# A nanobody against an Escherichia coli FaeA/PapI family regulator

The starting design is a 125-residue nanobody that sits against a mostly helical surface of its target, a FaeA/PapI family transcriptional regulator from Escherichia coli.

Target sequence: MKDVYNEIIIFISCQKNERKVEFLRKREIADAIGLTIYQTRSCLEALCSLGIVEKINTGKRISGVWGLR

Starting nanobody: QVQLVESGGGVVQTGDSLMLSCTVSGHTSSILYTGWFRQTPRKQREFVAAILSLSGLTIYGNSVKGRFTVSRDNAKNMVYLRMNSLKPEDTAVYFCAVLVPTPGRYFTLDDPSYWGQGTQVTVSS

Modelled complex:
């Protein structure tokens, strides 16, 4: 799934560069790329373990947001 | 080794439509995205639009969103830019570009690997 990882990275980078949005919710990424929420979580966790993205928790019981490290 | 050839540029009037084409050849199987950029004499090169190879996701710069459409024909190895509602500020040299990913590297829309020669678009008032 390396191409899917690359496309997630590009999408996040595009939101940062074009819209000045540095962090995105998991659902936004899933909807843009055409993945399920489950697939997107798996990809984001893998990218996080590789040090490419980071997760920021926005509060208790609230889904975090993800951005490029 | 990817080769890119743009076509379809020309002189048009404000409000007109124009379609640019990009023929993509060579080692195309590793392309992450194909995109369009434009350059005017007074400004830095500006991102216009791109299409991601796997998902088919299209991405647009803010200045062209809603007016321009990027599309592809994979059977012909072609990528297109349909430009509607053209304005004088769209006057530029338009370049087709692709990104081929390299290991261990961050990928962004602003660092394509290969570029075409460019095609001039001039929009008269």
């Amino acid at each position: 799934m390396k191409d899917v990882y690359n496309e997630i990275i590009i999408f996040i980078s595009c939101q940062k560069n074009e819209r000045k949005v540095e962090f995105l919710r998991k659902r936004e990424i899933a909807d843009a790329i055409g993945l399920t929420i489950y697939q997107t979580r798996s990809c984001l966790e893998a990218l996080c373990s590789l040090g490419i993205v980071e997760k920021i928790n926005t509060g208790k019981r609230i889904s975090g947001v993800w951005g490029l490290r | 080794q990817v080769q890119l050839v743009e076509s379809g540029g020309g002189v048009v009037q404000t409000g007109d439509s124009l379609m640019l084409s990009c023929t993509v050849s060579g080692h195309t199987s590793s392309i992450l995205y194909t995109g369009w950029f434009r350059q005017t004499p007074r400004k830095q090169r500006e991102f216009v639009a791109a299409i991601l190879s796997l998902s088919g996701l299209t991405i647009y710069g803010n200045s062209v969103k809603g007016r321009f459409t990027v599309s592809r024909d994979n059977a012909k190895n072609m990528v297109y830019l349909r430009m509607n509602s053209l304005k004088p500020e769209d006057t530029a040299v338009y370049f087709c570009a692709v990104l081929v990913p390299t290991p261990g590297r961050y990928f962004t829309l602003d660092d394509p690997s290969y570029w075409g020669q460019g095609t001039q678009v001039t929009v008269s008032s």

Residues are numbered sequentially along each chain, without an antibody scheme. The binder's CDR2 loop hydrogen-bonds to target Glu7 and covers nearby nonpolar residues, while CDR1 and CDR3 both meet target Asn6 and Ile10.

All structures and binding outcomes here are computed estimates, and none has been measured. Each candidate makes substitutions in the working design, the best binder so far, and replaces it only by doing better.

## 1. Leu54His

Binder Leu54 lies against target Asp3, Val4 and Glu7. Would Leu54His hurt the binder's grip?

Yes, it is predicted to weaken binding. Histidine gains a hydrogen bond to Asp3 but loses Val4, suggesting that the nonpolar contact is worth more.

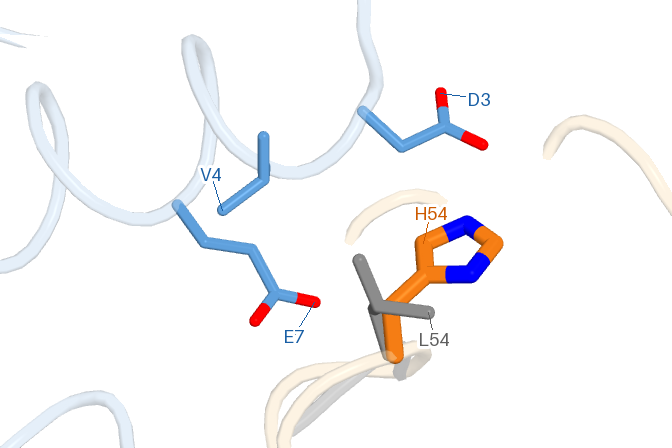
Leu54His, with the old side chain gray, the new one orange, and target Asp3, Val4 and Glu7 blue. In every panel, a dashed line is a polar contact in that particular model; some don't hold up in repeat predictions, and the text doesn't count them.

## 2. Leu52Tyr, Leu99Met, Pro101Asn, Tyr106Phe

Binder Leu52 touches target Glu7 and Ile10, Tyr106 meets target Ile52 and Leu68, Pro101 grazes target Asn6, and Leu99 has no steady partner. What do these substitutions do to binding?

They severely impair predicted binding, leaving no reliable pose. Tyrosine may crowd position 52, but its effect is not isolated.

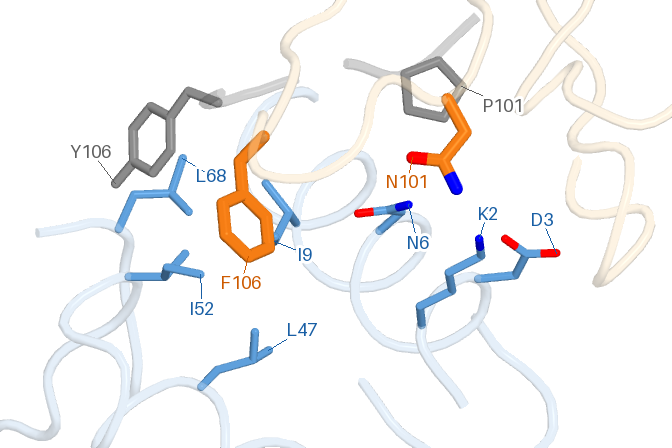
Tyr106Phe and Pro101Asn, overlaid on the earlier pose near target Asn6, Ile52 and Leu68.

## 3. Leu32Ile, Leu57Glu, Leu99Tyr, Phe107Tyr

Binder Leu32 contacts target Asn6 and Ile10, Leu57 covers target Phe11 and Ala32, and Phe107 meets target Asn6; Leu99 lacks steady contact. If built, would this candidate beat the working design?

Probably not; it is predicted to fall far short, with no convincing placement. Putting glutamate's charge against a nonpolar patch is one plausible cause.

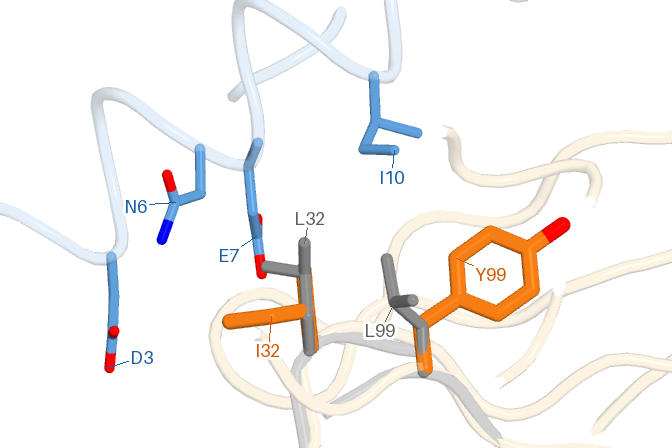
Leu32Ile and Leu99Tyr, overlaid on the earlier pose near target Asn6 and Ile10.

## 4. Thr34Ser, Leu52Gly, Leu57Ala, Arg105Glu

Binder Leu52 and Leu57 together cover target Glu7, Ile10, Phe11 and Ala32, while binder Thr34 and Arg105 make no lasting contact. In what direction, if any, would these substitutions move binding?

Sharply downward, in the prediction, and the pose becomes uncertain. Shortening both leucines probably removes needed nonpolar surface.

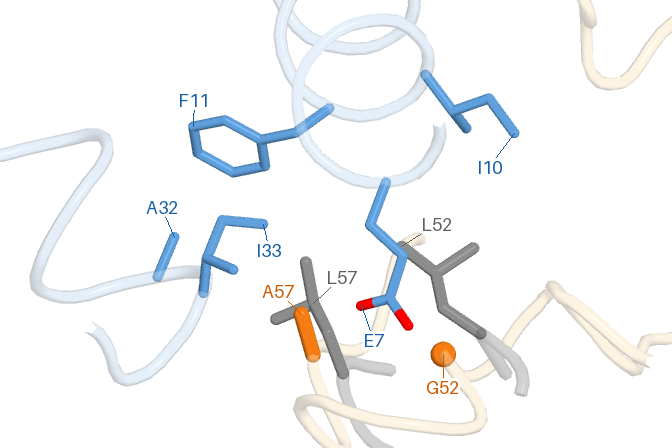
Leu57Ala and Leu52Gly beside target Glu7, Ile10, Phe11 and Ala32.

## 5. Leu32Val, Leu52Val, Leu54Met, Tyr106Asn

These three binder leucines line target Asp3, Val4, Asn6, Glu7 and Ile10, and binder Tyr106 reaches target Ile52 and Leu68. Would this candidate loosen the grip?

Yes, modelled binding is far weaker, and no clear pose emerges. Several packing losses may add up.

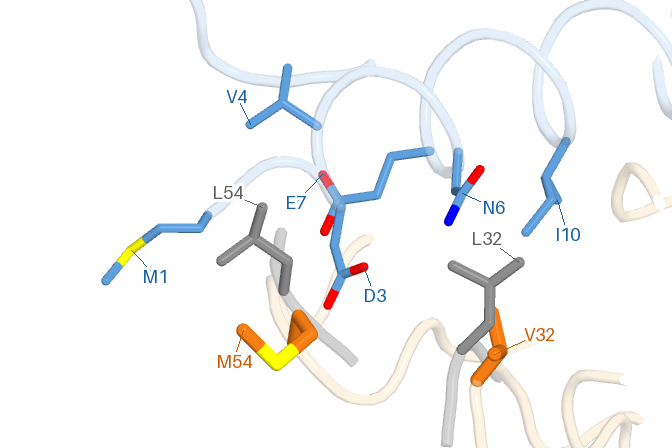
Leu54Met and Leu32Val beside target Val4, Asn6, Glu7 and Ile10.

## 6. Leu57Met

Binder Leu57 rests on target Phe11 and Ala32. What does Leu57Met do to binding?

It impairs predicted binding. Methionine touches the same residues, so the contacts alone do not explain the loss.

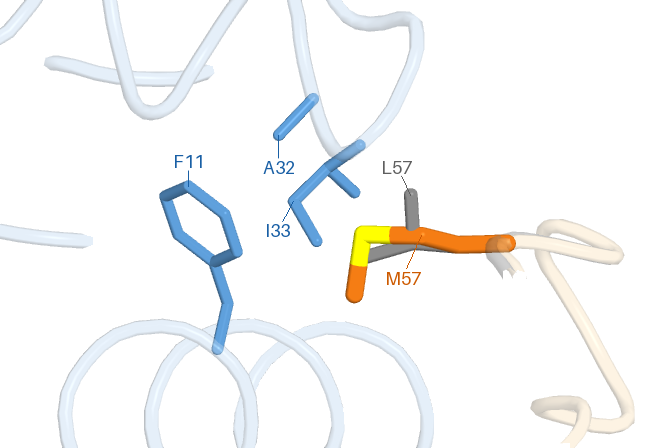
Leu57Met beside target Phe11, Ala32 and Ile33.

## 7. Arg105Gly, Asp110Asn

Binder Arg105 has no steady partner, and Asp110 only brushes target Asn17. Would this candidate, once built, outdo the working design?

Most likely, yes: predicted binding improves, and both substitutions are carried forward. Their own contacts stay the same, but binder Phe47 gains packing and Asn62 a backbone hydrogen bond, both with target Glu18. Less favorably, binder Lys65 nears the like-charged target Arg19, and binder Leu109 leaves target Ile10. The benefit may be indirect and cannot be assigned to either substitution.

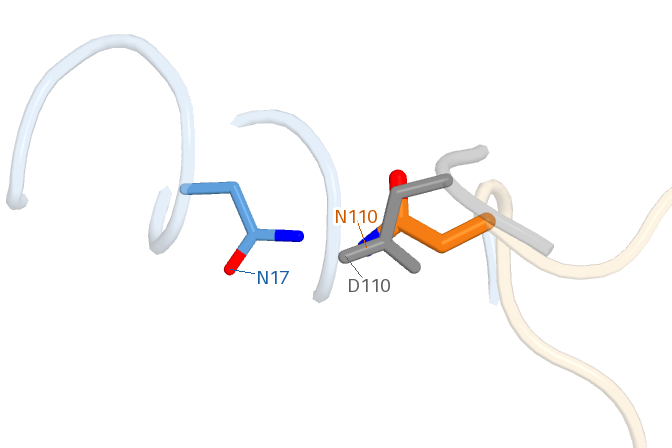
Asp110Asn beside target Asn17.

## 8. Ile59Asp, Tyr106Asp

Binder Ile59 sits against target Cys14, and binder Tyr106 now just skims target Ile52. Which way, if any, would two aspartates move binding?

Steeply downward, by computation, with no dependable pose. Both charges would face nonpolar partners, which probably cannot repay the cost of shedding water.

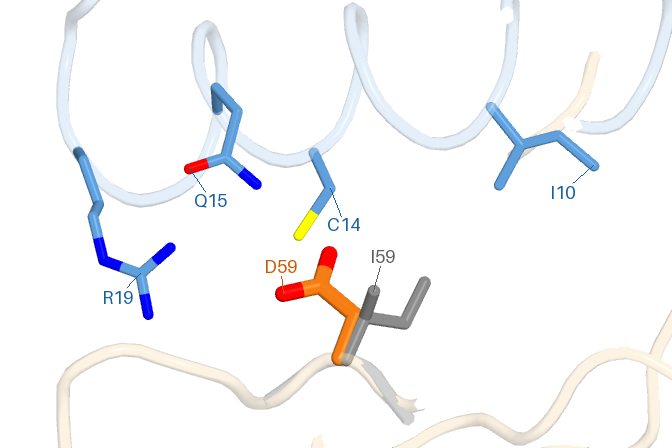
Ile59Asp, overlaid on the earlier pose near target Ile10, Cys14 and Gln15.

## 9. Ser53Asp, Leu54Phe

Both binder residues form backbone hydrogen bonds to target Glu7, and Leu54 also lies against target Asp3, Val4 and Glu7. Would these substitutions hurt the grip?

Yes, binding is expected to weaken greatly, and the binder finds no settled position. Aspartate may repel Glu7, and the phenyl ring may fit poorly.

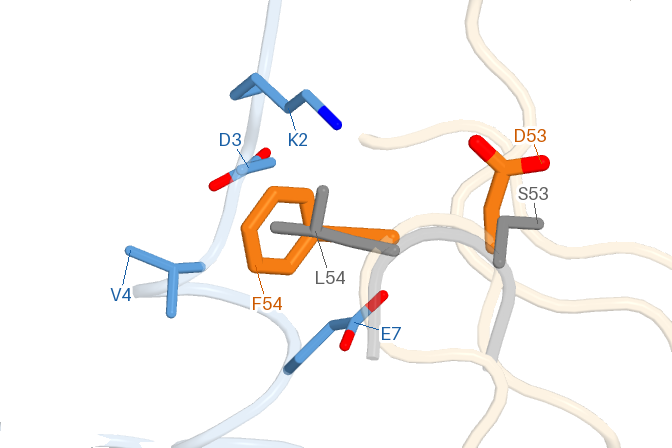
Leu54Phe and Ser53Asp beside target Asp3, Val4 and Glu7.

## 10. Leu54Arg, Pro103Ala, Tyr106Phe, Phe107Val

Binder Leu54 contacts target Asp3, Val4 and Glu7. In CDR3, Pro103 has no steady partner, Tyr106 grazes target Ile52, and Phe107 meets target Asn6. What do these substitutions do to binding?

They enhance predicted binding, and all four join the working design. Arg54 keeps Val4 and Glu7, adding a salt bridge to Glu7 and a hydrogen bond to the backbone of target Ile33. Phe106 settles against target Ile9, Leu50 and Ile52, Val107 meets target Asn6 and Ile10, and Ala103 brushes target Lys2. Charge pairing and nonpolar packing may both help, although binder Ser53 loses its bond to Glu7.

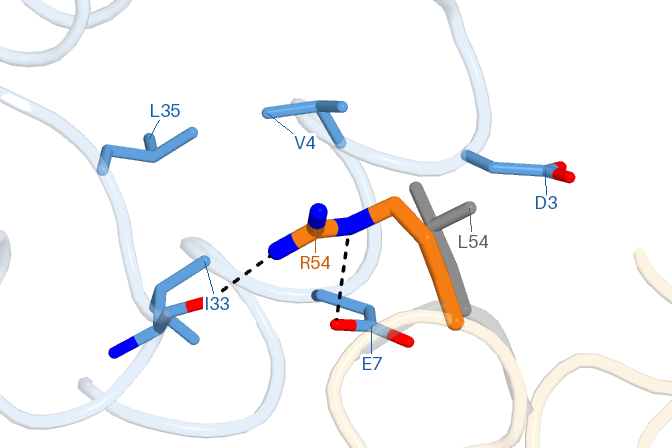
Leu54Arg beside target Val4, Glu7 and Ile33.

## 11. Ser55Arg, Leu57Pro

Binder Ser55 hydrogen-bonds to target Glu7 and touches target Ile33; binder Leu57 covers target Phe11 and Ala32. If made, would this candidate beat the working design?

Probably not; computed binding falls far short, without a trustworthy pose. Arginine may be too large for serine's place, and proline may distort the loop.

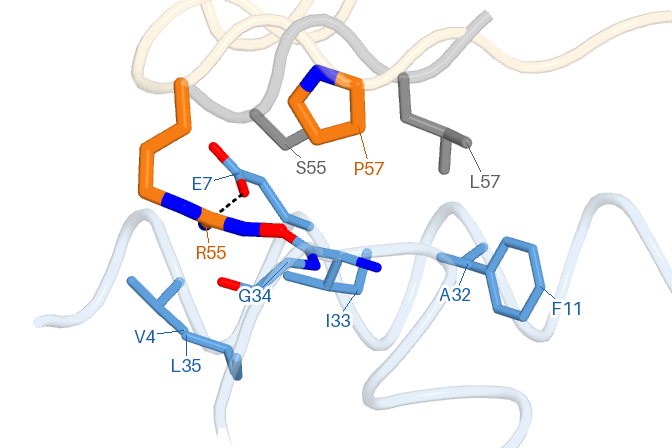
Ser55Arg and Leu57Pro beside target Glu7, Phe11, Ala32 and Ile33.

## 12. Leu32Ile

Binder Leu32 now rests only on target Asn6. In what direction, if any, would Leu32Ile alone move binding?

Upward, the prediction says, so it is kept. Ile32 still touches Asn6. Elsewhere, binder Tyr33 meets target Ile10, Ser53 regains its bond to target Glu7, and Arg54 reaches target Asp3, while binder Leu52, Ser55 and Asn62 lose some packing. Isoleucine's branching may subtly reseat the loops. Candidate 3 also contains this substitution, so a poor combination can include a useful change.

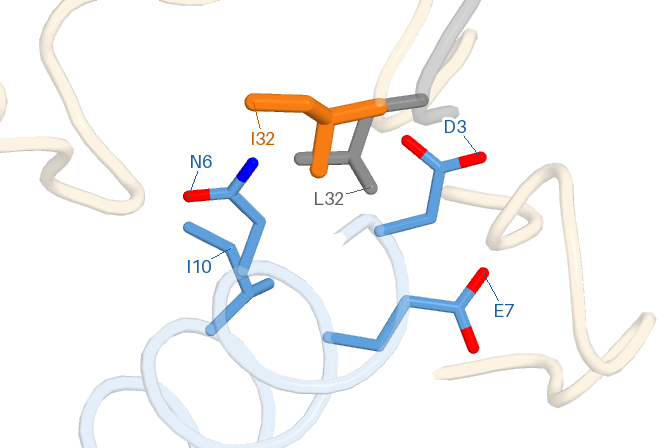
Leu32Ile beside target Asp3, Asn6, Glu7 and Ile10.

## 13. Leu52Tyr, Arg54Met

Binder Leu52 and Arg54 both touch target Glu7, and Arg54 also meets target Asp3 and Val4. Would this pair weaken the binder's hold?

Yes, predicted binding drops greatly, with no reliable pose. As in candidate 2, tyrosine may be too bulky, though losing arginine's charge could also matter.

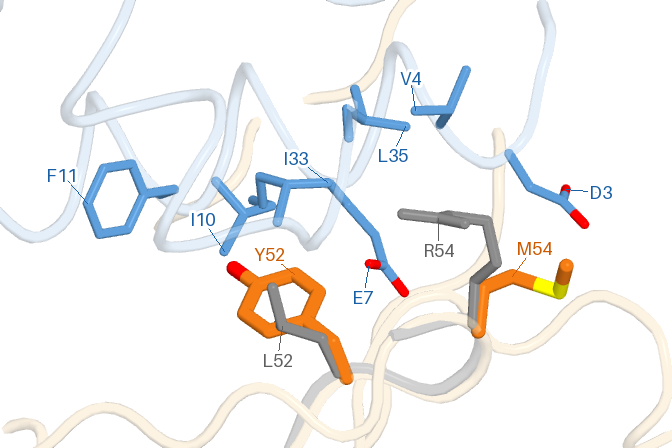
Arg54Met and Leu52Tyr, overlaid on the earlier pose near target Val4, Glu7 and Ile10.

## 14. Tyr33Phe, Arg54His

Binder Tyr33 lies on target Ile10, and binder Arg54 spans target Asp3, Val4 and Glu7. What does this pair do to binding?

It greatly impairs modelled binding. Phe33 keeps Ile10, while His54 hydrogen-bonds to Asp3 and loses Val4; binder Val107 also leaves target Ile9. The echo of candidate 1 points toward histidine, but Tyr33Phe may contribute.

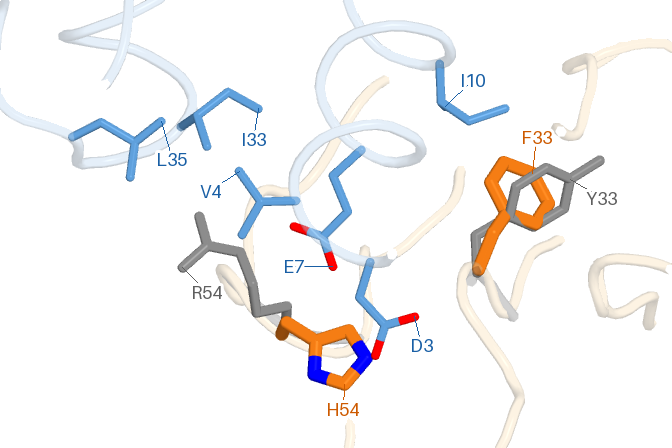
Arg54His and Tyr33Phe beside target Asp3, Val4, Glu7 and Ile10.

## 15. Pro101Ala

Binder Pro101 only grazes target Asn6. Would Pro101Ala, if built, surpass the working design?

Probably not; it is expected to fall short. Alanine grazes Asn6 too, so contacts offer no explanation. Proline may help by stiffening CDR3.

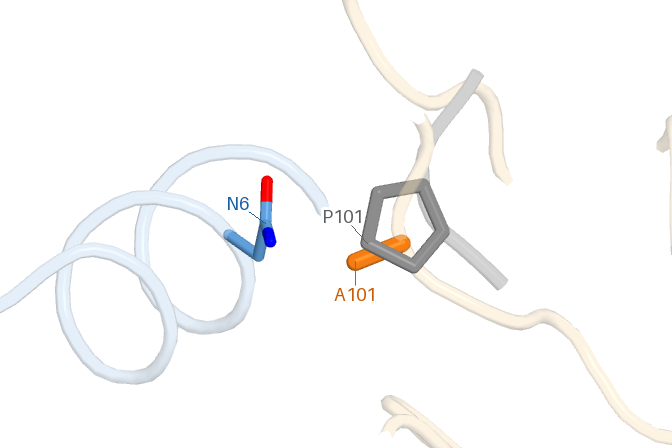
Pro101Ala beside target Asn6.

## 16. Leu52Glu

Binder Leu52 rests against target Glu7. Which way, if any, would Leu52Glu move binding?

Far downward, in the prediction, leaving no credible pose. Glutamate probably repels Glu7 while giving up leucine's nonpolar fit.

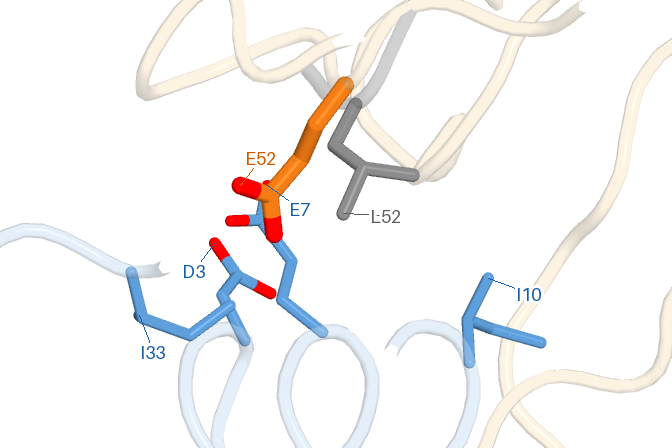
Leu52Glu, overlaid on the earlier pose near target Glu7 and Ile10.

## What this target wants

The best design is candidate 12, which carries Leu32Ile, Leu54Arg, Pro103Ala, Arg105Gly, Tyr106Phe, Phe107Val and Asp110Asn. Its interface is confidently modelled, and its predicted binding is far better than the starting design's.

Final nanobody: QVQLVESGGGVVQTGDSLMLSCTVSGHTSSIIYTGWFRQTPRKQREFVAAILSRSGLTIYGNSVKGRFTVSRDNAKNMVYLRMNSLKPEDTAVYFCAVLVPTAGGFVTLNDPSYWGQGTQVTVSS

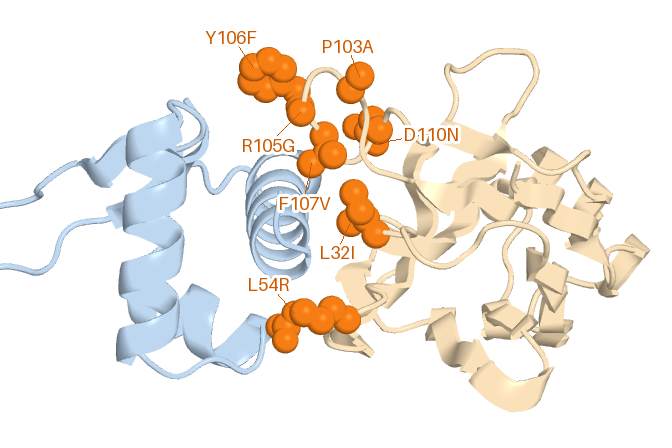
The final complex, with the target pale blue, the binder pale orange and the substituted side chains as orange spheres.

The predictions favor a CDR2 that holds target Glu7 through backbone hydrogen bonds from binder positions 53 to 55, with small serines at 53 and 55. At binder position 54 they favor a side chain that reaches target Val4, as leucine and arginine do, though arginine's benefit is never isolated. Branched nonpolar residues flank this anchor: binder Leu52 against target Glu7, Leu57 over target Phe11 and Ala32, and Ile59 on target Cys14.

Beyond CDR2, they favor binder Ile32 beside target Asn6 and proline at binder position 101. Binder Tyr33, Leu99 and Val107 cover target Ile10, binder Leu109 meets target Ser13 and Cys14, and framework Phe47 and Asn62 engage target Glu18.

In the binder, the predictions disfavor Glu52, His54, Met57 and Ala101 individually. Combined substitutions also suggest avoiding acidic residues at 53, 57 and 59, large size changes at 52 and 55, and proline at 57.